# Designing a minibinder against an ArsR family transcriptional regulator

An arginine projects from a helix of the target, a bacterial ArsR family transcriptional regulator, toward the second helix of a 90-residue minibinder. Other basic residues lie near it, and the site extends past a pair of serines to the target's strands.

Target sequence: MKVQNFEIFEIHAAYCRALASPKRLAILACLDRREMCVGELAEACDAPLSTVSRHLSVMKDKHLVISRHEGTRVYYRPADDRIVSACSLIRRVLIDGMKKRGELAQEINPEENIITDEHESADPSTEQEGT

Starting binder sequence: SESLAYELLELLYEELEERRIHRGSRKIYRALRIAIREEEGTSYFDVEVEFENGDVETHPGGEVEEDEWTDEDKRDWAEDFVEDYKDLGR

The two are predicted to dock like this:
């Protein structure tokens, strides 16, 4: 038995390589919450705008995110929600496995957002999206 | 933006040389170039890497923002690119 169409695995590997960056994984996790511009992402990641902008351009080139222009700002969102879900699933597997082995602090809950909104109220009742 | 591109290019060469010496690895690139590309009114850097075997790779460099790059921002950008390049490379 021989593998046919090996090119898809090369494409897949390149895609995974684009994901293999702590900064890009963090950016993608932020974008699961909402569409964000470079400035918002730079603040969330505590990183320079120039660095975040480069990572977003890499992610856009590799079809991990898509952008839209609104005035002078460029906003980003995941190209496909399944990519975000896959990354979240991998993180859960890693965290659960480390907890089983006693290797990871128990304060990290894989079911909770690893990103906090320090500047906004976290009160669930403040999101009146009934409209 | 030509001036910023030139500064970033010099920093890329510096970072690659420092990394090569520190890790004892050989140089795998022949030339680097930075071009500026327009997309819907926004300018972006493209970093082109030519390898010794003749292969060329083009990597996105992010938005051109002429007015807000500190010296530290430029160095951070270059270091980050070089780290990422190794992750994406051969």
């Amino acid at each position: 038995m021989k593998v046919q169409n090996f090119e898809i695995f090369e494409i897949h590997a390149a895609y995974c390589r684009a994901l293999a960056s702590p900064k890009r994984l963090a950016i993608l996790a932020c974008l699961d919450r909402r569409e964000m511009c470079v400035g918002e992402l730079a603040e969330a990641c505590d990183a320079p705008l120039s660095t975040v902008s480069r990572h977003l351009s890499v992610m856009k080139d590799k079809h991990l995110v898509i952008s839209r222009h609104e005035g002078t700002r460029v906003y980003y969102r995941p190209a496909d929600d399944r990519i975000v879900s896959a990354c979240s699933l991998i993180r859960r597997v890693l965290i659960d496995g480390m907890k089983k082995r006693g290797e990871l602090a128990q304060e990290i809950n894989p079911e909770e957002n690893i990103i906090t909104d320090e500047h906004e109220s976290a009160d669930p009742s403040t999101e009146q999206e009934g409209t | 933006s030509e001036s910023l591109a030139y500064e970033l290019l010099e920093l890329l060469y510096e970072e690659l040389e420092e990394r090569r010496i520190h890790r004892g690895s050989r140089k795998i690139y022949r030339a680097l170039r930075i071009a500026i590309r327009e997309e819907e009114g926004t300018s972006y850097f493209d970093v082109e890497v030519e390898f010794e075997n003749g292969d060329v790779e083009t990597h996105p460099g992010g938005e051109v923002e002429e007015d807000e790059w500190t010296d530290e921002d430029k160095r951070d950008w270059a270091e980050d690119f070089v780290e990422d390049y190794k992750d994406l490379g051969r």

That arginine is the target's R54, and in the starting design it meets the binder's W77, D80, F81 and D84. All structures and binding outcomes here come from computer prediction, not from measurement. Changes are always made in the binder, and each variant is compared with the current lead, initially the starting design.

## 1. E63M + D80N + D84K + G89S

In the binder's second helix, D80 forms salt bridges with target K23 and R54, and D84 with target R24 and R54. E63, in the third strand, makes a backbone hydrogen bond to target S53, while G89 has no lasting contact.

Predicted affinity is far lower, and the variant has no reliable placement on the target. Neutralizing one acid and reversing the charge of another probably spoils the match to the basic patch, although no single change is isolated.

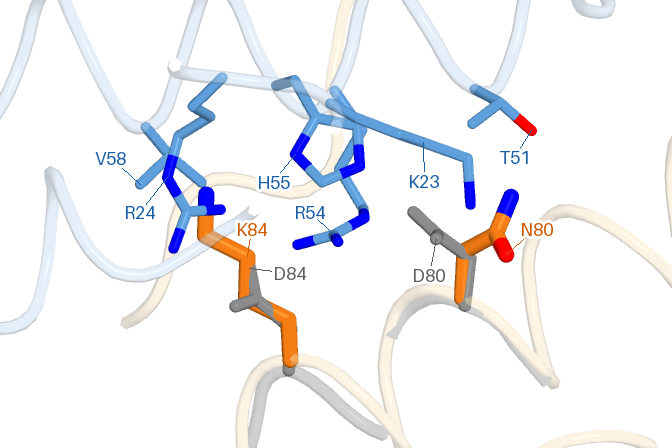
D80N and D84K overlaid on the starting pose near target K23, R24, R54 and H55, with old side chains gray, new ones orange and target residues blue. These views use one predicted model apiece and draw its polar contacts as dashes; the text goes by what most predictions agree on, which may be fewer bonds.

## 2. A31S + E63I + D67I

Binder E63 has its backbone hydrogen bond to target S53. A31 in the first strand and D67 in a loop make no regular contact.

The combination is computed to be favorable and becomes the current lead. I63 keeps the hydrogen bond and also rests against target S53, I67 reaches target L49 and S50, and S31 stays off the interface. Replacing acids with branched hydrocarbon side chains plausibly buries more surface here.

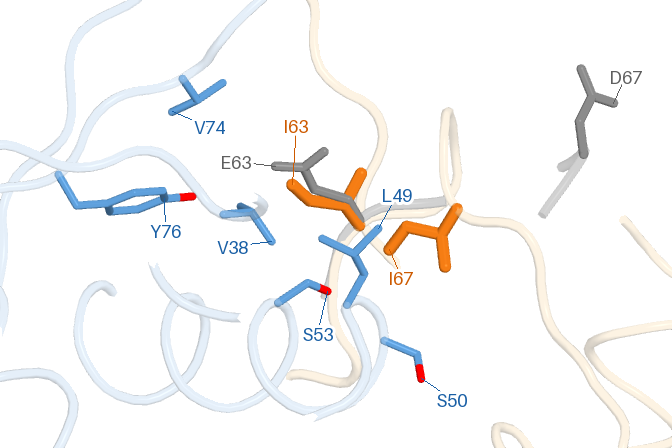
E63I and D67I beside target L49, S50, S53 and V74.

## 3. E39W + Y44T + D84W

Binder E39, in the first strand, pairs with target K60, and Y44, in the second, grazes target S57, K60 and Y76. D84 bridges target R24 and R54.

This variant ranks far lower, with no dependable binding geometry, and is dropped. Tryptophan cannot replace either acid's salt bridges and needs much more room, which may explain the loss.

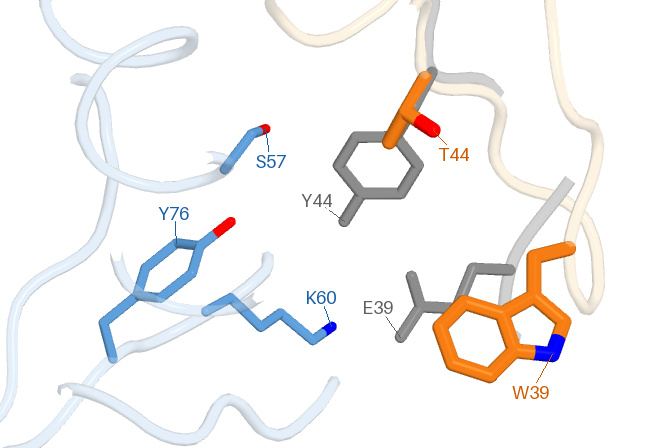
E39W and Y44T overlaid on the lead's pose near target S57, K60 and Y76.

## 4. E39Y + G62D + I67Y + D80V

Binder E39 pairs with target K60, G62 lies lightly against target S53, R54 and S57, and I67 covers target L49 and S50. D80 engages target K23, T51, R54 and H55.

The changes are computed to be strongly unfavorable, and the lead stands. No convincing complex emerges. Lost charge pairs at positions 39 and 80 are a likely cause, and a side chain at position 62 could add crowding.

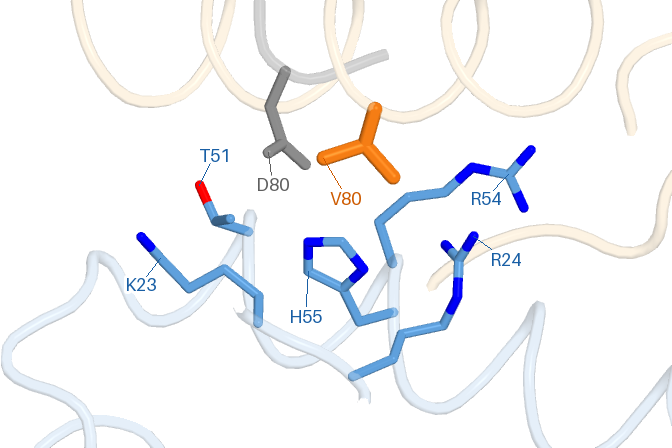
D80V among target K23, R24, T51, R54 and H55.

## 5. G61L + D80Y + F81N

All three binder positions face target R54. G61 brushes it, F81 lies against it, and D80 forms a salt bridge within a network that includes a hydrogen bond to target H55.

Predicted affinity falls steeply, so the variant is discarded. Its position on the target is uncertain. The changes remove both a countercharge and an aromatic neighbor from the arginine, probably dismantling the pocket that holds it.

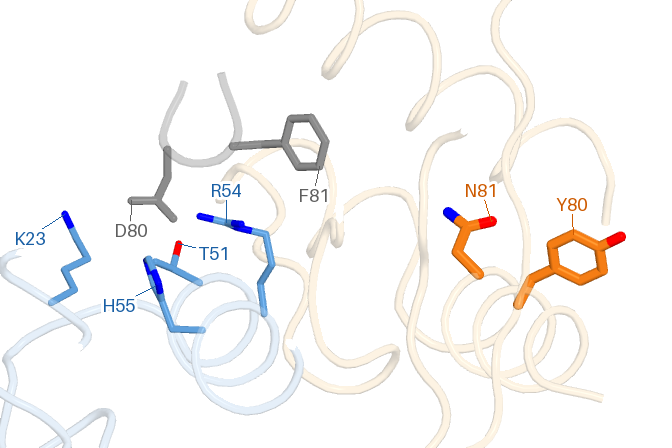
D80Y and F81N overlaid on the lead's pose near target K23, T51, R54 and H55.

## 6. T42I + T58V + D73N + K86E

Binder T42, in the second strand, only skims target H69 and V74. D73, in the second helix, is similarly loose against target P48 and S50. T58 and K86 are off the interface.

Predicted affinity is higher, and this variant takes over as the current lead. I42 fits against target H69, T72 and V74, while N73 lies against target S50 and makes a backbone hydrogen bond with it. V58 and E86 of the binder remain unengaged. Elsewhere, binder Y44 gains a hydrogen bond to target H69, E66 meets target R73, and L88 meets target V58. A larger nonpolar side chain at position 42 may seat the target's strands better, but the gain belongs to the whole set.

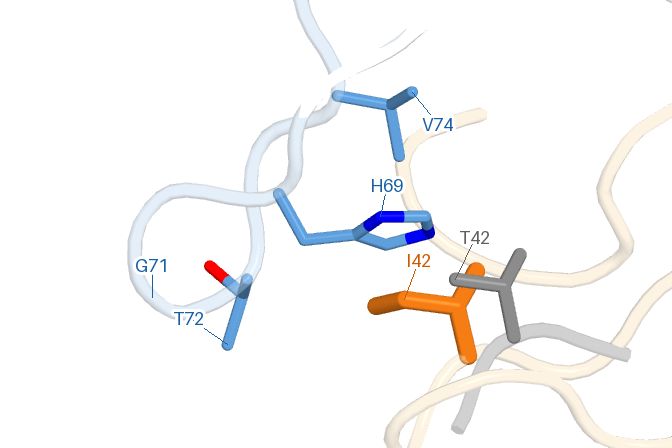
T42I beside target H69, G71, T72 and V74.

## 7. E40Q + I67P + G89D

Binder loop residue E40 hydrogen bonds to target H69, I67 spans target L49, S50 and S53, and G89 just reaches target R17.

The variant ranks lower and is not kept. Q40 preserves the H69 contacts, but P67 no longer reaches S53 and D89 has no partner. Binder E66 moves from target R73 to V38, Y44 loses its hydrogen bond, and I42 leaves target T72. Proline may reshape the loop enough to loosen neighboring contacts.

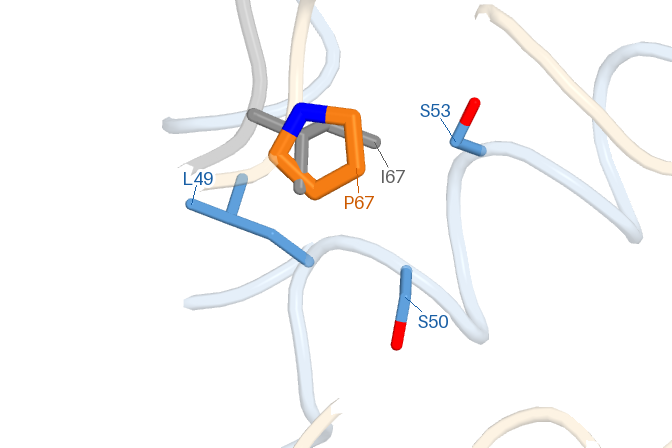
I67P beside target L49, S50 and S53.

## 8. I42G + D84E + R90Y

Binder I42 sits against target H69, T72 and V74, and D84 bridges target R24 and R54. The terminal R90 has no stable contact.

The set is computed to be unfavorable, leaving the lead in place. G42 loses its contacts, and binder E40 and Y44 let go of target H69. E84 keeps its salt bridges but lies less closely against R54, and Y90 adds no contact. The gap at position 42 is a plausible cause, though the longer acid may contribute.

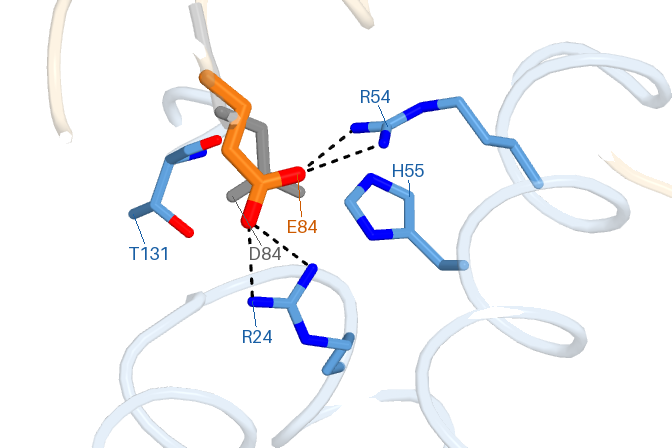
D84E near target R24, R54 and H55.

## 9. Y44K + G62A + D76H + R90E

Binder Y44 hydrogen bonds to target H69, G62 skims the helix bearing target R54, and D76 rests on target P48. R90 is unengaged.

Predicted affinity is much lower, and the changes are set aside. H76 still meets P48 and A62 stays in light contact, but K44 and E90 find no partner. Binder E39 loses target K60 and E40 loses target H69, while E66 gains target V38 and S53. Replacing the tyrosine with a positive side chain near K60 may destabilize this edge of the interface.

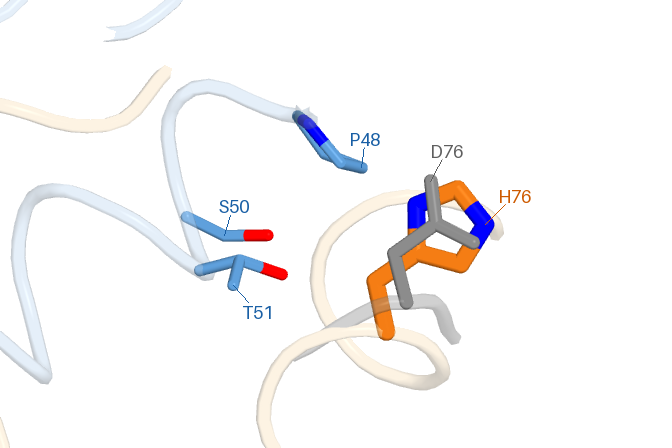
D76H beside target P48, S50 and T51.

## 10. E39G + P60V + I67T + L88K

Binder E39 contacts target K60 and H69, and P60 nestles against target S57, V58 and D61. I67 covers target L49, S50 and S53, while L88 touches target V58.

This variant ranks well below the lead, which is retained. V60 keeps the proline's partners, but G39 loses its own and T67 holds only S50. K88 brings a positive charge close to target R24, and binder E40 releases target H69. Repulsion and lost contacts probably act together.

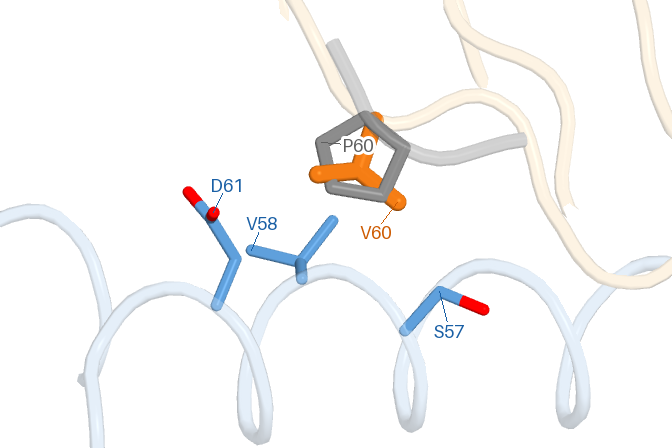
P60V against target S57, V58 and D61.

## 11. P60E + L88A + G89A

Binder P60 and L88 both touch target V58, with P60 also meeting target S57 and D61. G89 has a slight contact with target R17.

The result is computed to be highly unfavorable, and the variant is rejected. It adopts no trustworthy bound arrangement. Glutamate would put a negative charge beside target D61, and A88 would offer V58 less cover, so either could be responsible.

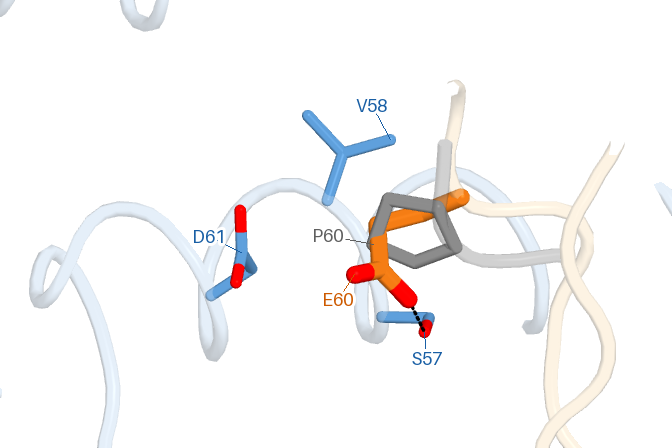
P60E near target S57, V58 and D61.

## 12. V64L + E72K + N73D

Binder V64 and E72 have no persistent target contact. N73 lies against target S50 and shares a backbone hydrogen bond with it.

Predicted affinity is essentially unchanged, and the current lead stays. L64 and K72 remain off the interface, and D73 only grazes target P48 and S50. Binder I63 gains closer contact with target S53, whereas E40 loses its hydrogen bond, E66 eases off target R73, and D76 leaves P48. These contacts, including those of N73, appear dispensable or easily compensated.

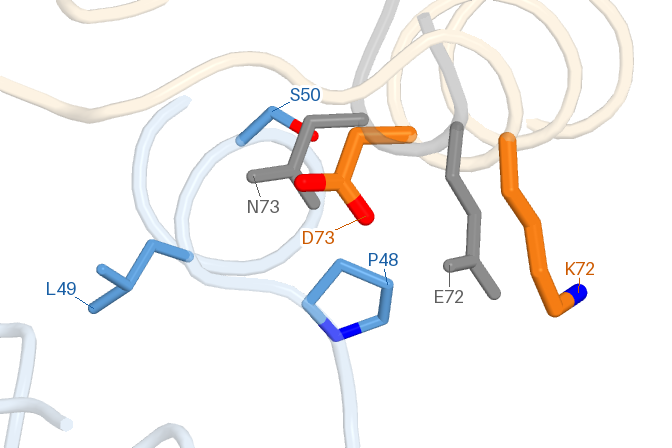
N73D and E72K near target P48, L49 and S50.

## 13. E39D + F81Y + D87E

Binder E39 pairs with target K60 and touches target H69. F81 flanks target R54, and D87 is in marginal contact with target R17.

Despite their conservative chemistry, the changes rank lower and are not adopted. D39 keeps the salt bridge but misses H69, Y81 still flanks R54, and E87 has no partner. Binder L88 also leaves target V58. These small differences do not clearly explain the result.

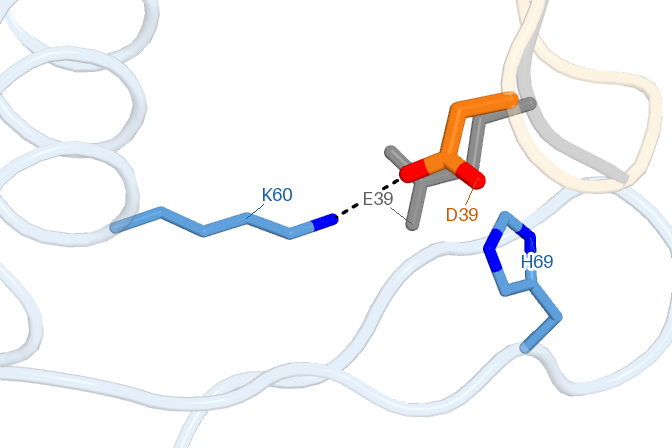
E39D beside target K60 and H69.

## 14. S43H + G61F + G62A

Binder S43 is off the interface. In the third strand, G61 lightly touches target R54, and G62 does the same with target S53, R54 and S57.

Predicted affinity drops sharply, and the lead is unchanged. The complex cannot be modelled with confidence. The glycines may let the strand approach the target helix closely, leaving little space for side chains, particularly a phenyl ring.

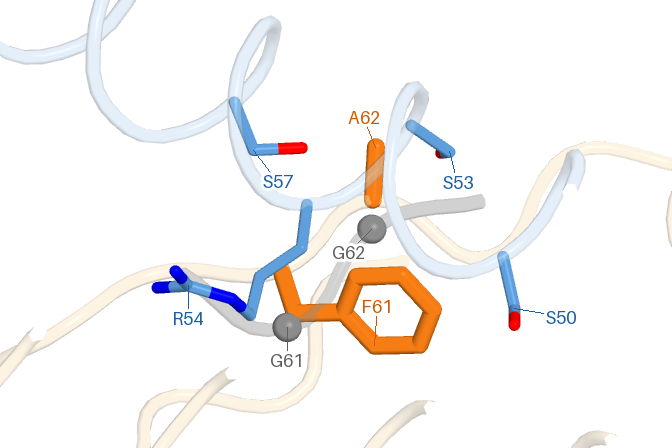
G61F and G62A near target S50, S53, R54 and S57.

## 15. I63Y + E66D + N73D + D84E

Binder I63 makes a backbone hydrogen bond to target S53 and touches target V74. E66 pairs with target R73, N73 meets target S50, and D84 bridges target R24 and R54.

The variant is computed to be unfavorable and goes no further. Y63 lies against target V38 and S53 but gives up the hydrogen bond and V74, and D66 does not reach R73. D73 keeps its backbone bond and E84 its salt bridges, each with a looser fit. Binder L88 loses target V58. Poorly matched side-chain sizes are a reasonable explanation.

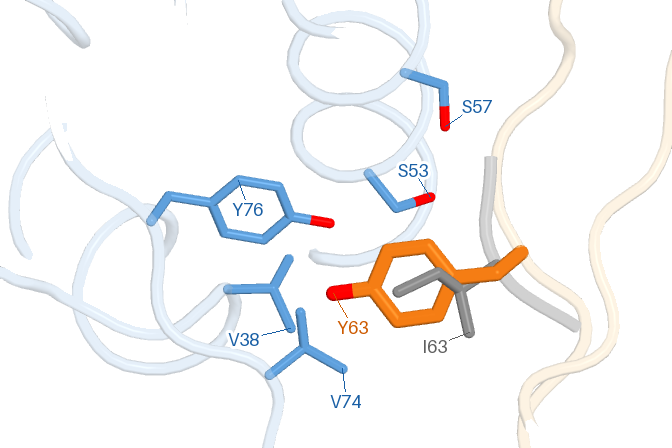
I63Y among target V38, S53, S57, V74 and Y76.

## 16. E40N + I67Y + D80L

Binder E40 hydrogen bonds to target H69, and I67 covers target L49, S50 and S53. D80 sits among target K23, T51, R54 and H55.

The variant ranks far lower, lacks a credible bound position, and is abandoned. Leucine resembles aspartate in shape but offers neither charge nor side-chain hydrogen bonding, which probably suits this polar pocket badly. The bulk of Y67 may also interfere.

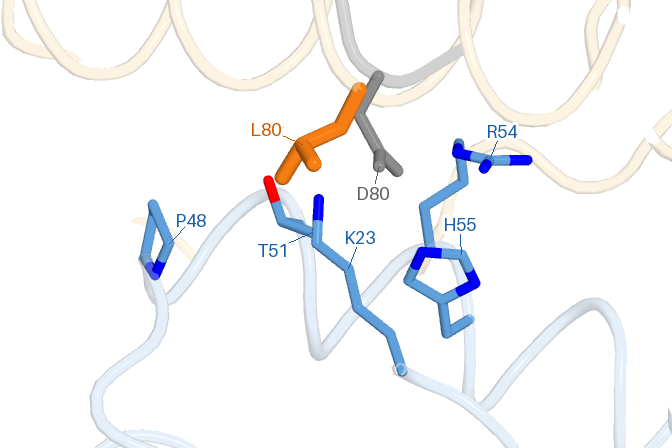
D80L overlaid on the lead's pose near target K23, T51, R54 and H55.

## 17. I63D + I67H + D80Q

Binder I63 touches target S53 and V74, I67 lies over target L49, S50 and S53, and D80 pairs with target K23 and R54.

Predicted affinity is far below that of the lead, which remains. Again the binder has no well-defined placement. Both isoleucines give way to polar residues, and position 80 loses its charge. Amide, aliphatic and aromatic replacements of D80 all accompany this outcome, suggesting that the carboxylate matters, although it is never changed alone.

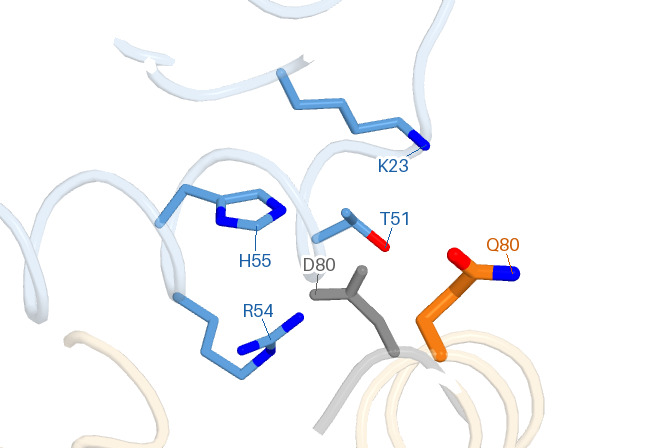
D80Q among target K23, T51, R54 and H55.

## 18. Y44T + F81R + D87Y + R90E

Binder Y44 hydrogen bonds to target H69, and F81 lies against target R54. D87 scarcely reaches target R17, and R90 is unengaged.

The set is computed to be markedly unfavorable and is not carried forward. R81 still meets R54, now placing like charges together, while T44, Y87 and E90 have no partners. Binder E39 and E40 lose target K60 and H69, although E66 gains target V38, S53 and Y76. The same losses accompany Y44K, so the tyrosine may support this edge, with repulsion at position 81 adding to the cost.

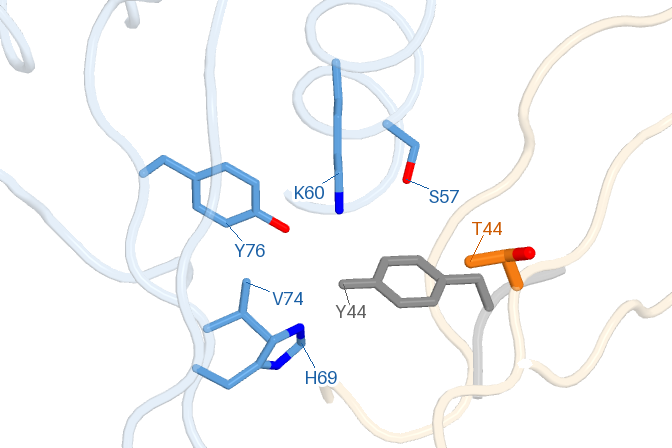
Y44T near target S57, K60, H69, V74 and Y76.

## 19. E40Y + E66R + D76E + F81Q

Binder E40 hydrogen bonds to target H69, and E66 forms a salt bridge with target R73. D76 rests on target P48, and F81 on target R54.

This variant ranks much lower and does not replace the lead. Y40 touches H69 without the hydrogen bond, R66 bonds to the backbone of target T72, and E76 only brushes P48. Q81 hydrogen bonds to R54, but binder I42 loses all its contacts. The charge reversal near R73 may displace the target's strands, and glutamine may be a poor substitute for the aromatic ring.

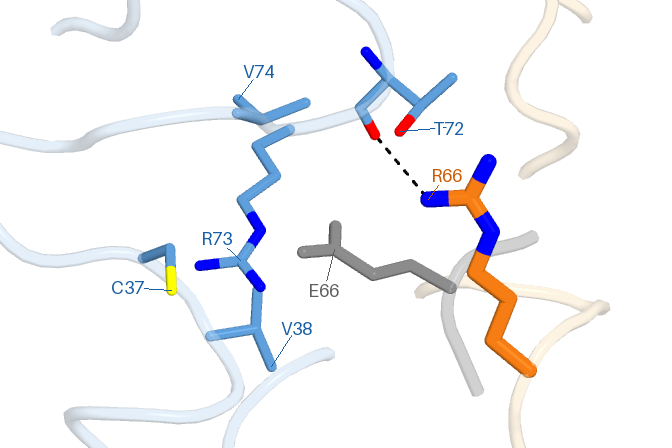
E66R near target V38, T72, R73 and V74.

## The final design and what the target favors

The best design is variant 6, carrying A31S + T42I + T58V + E63I + D67I + D73N + K86E. It ranks far higher than the starting design, and its interface is predicted with confidence.

Final binder sequence: SESLAYELLELLYEELEERRIHRGSRKIYRSLRIAIREEEGISYFDVEVEFENGDVEVHPGGIVEEIEWTDENKRDWAEDFVEDYEDLGR

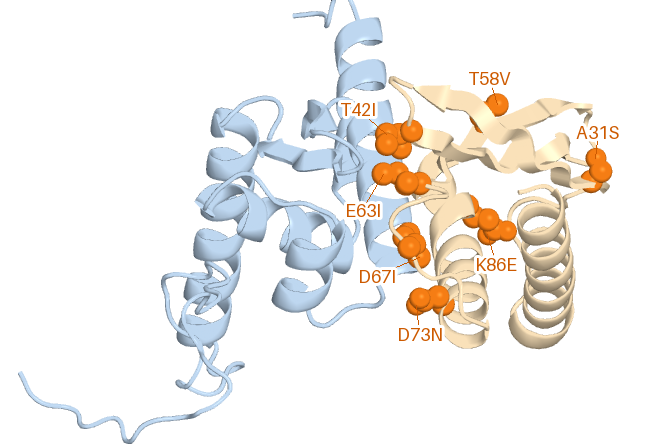
The final complex, with the target pale blue, the binder pale orange and side chains that differ from the start shown as orange spheres.

The predictions favor an acidic and aromatic setting for target R54. Binder D80 and D84 supply short carboxylates that also reach target K23 and R24, while W77 and F81 flank the arginine. Glycines at binder positions 61 and 62 appear to leave room for close approach.

Around this center, the predictions favor compact nonpolar side chains: binder I42 against target H69, T72 and V74, I63 by target S53 and V74, I67 over target L49 and S50, and P60 and L88 at target V58. Binder E39 supplies an acid for target K60, and Y44 a hydrogen-bonding ring beside target H69. Position 73 appears to accept either asparagine or aspartate.

The predictions disfavor removing the charge at binder positions 39, 80 or 84, placing positive residues at 44, 66, 81, 84 or 88, adding bulk at the glycines, and putting an acid opposite target D61. Because every variant combines several changes, these preferences remain inferences from recurring patterns.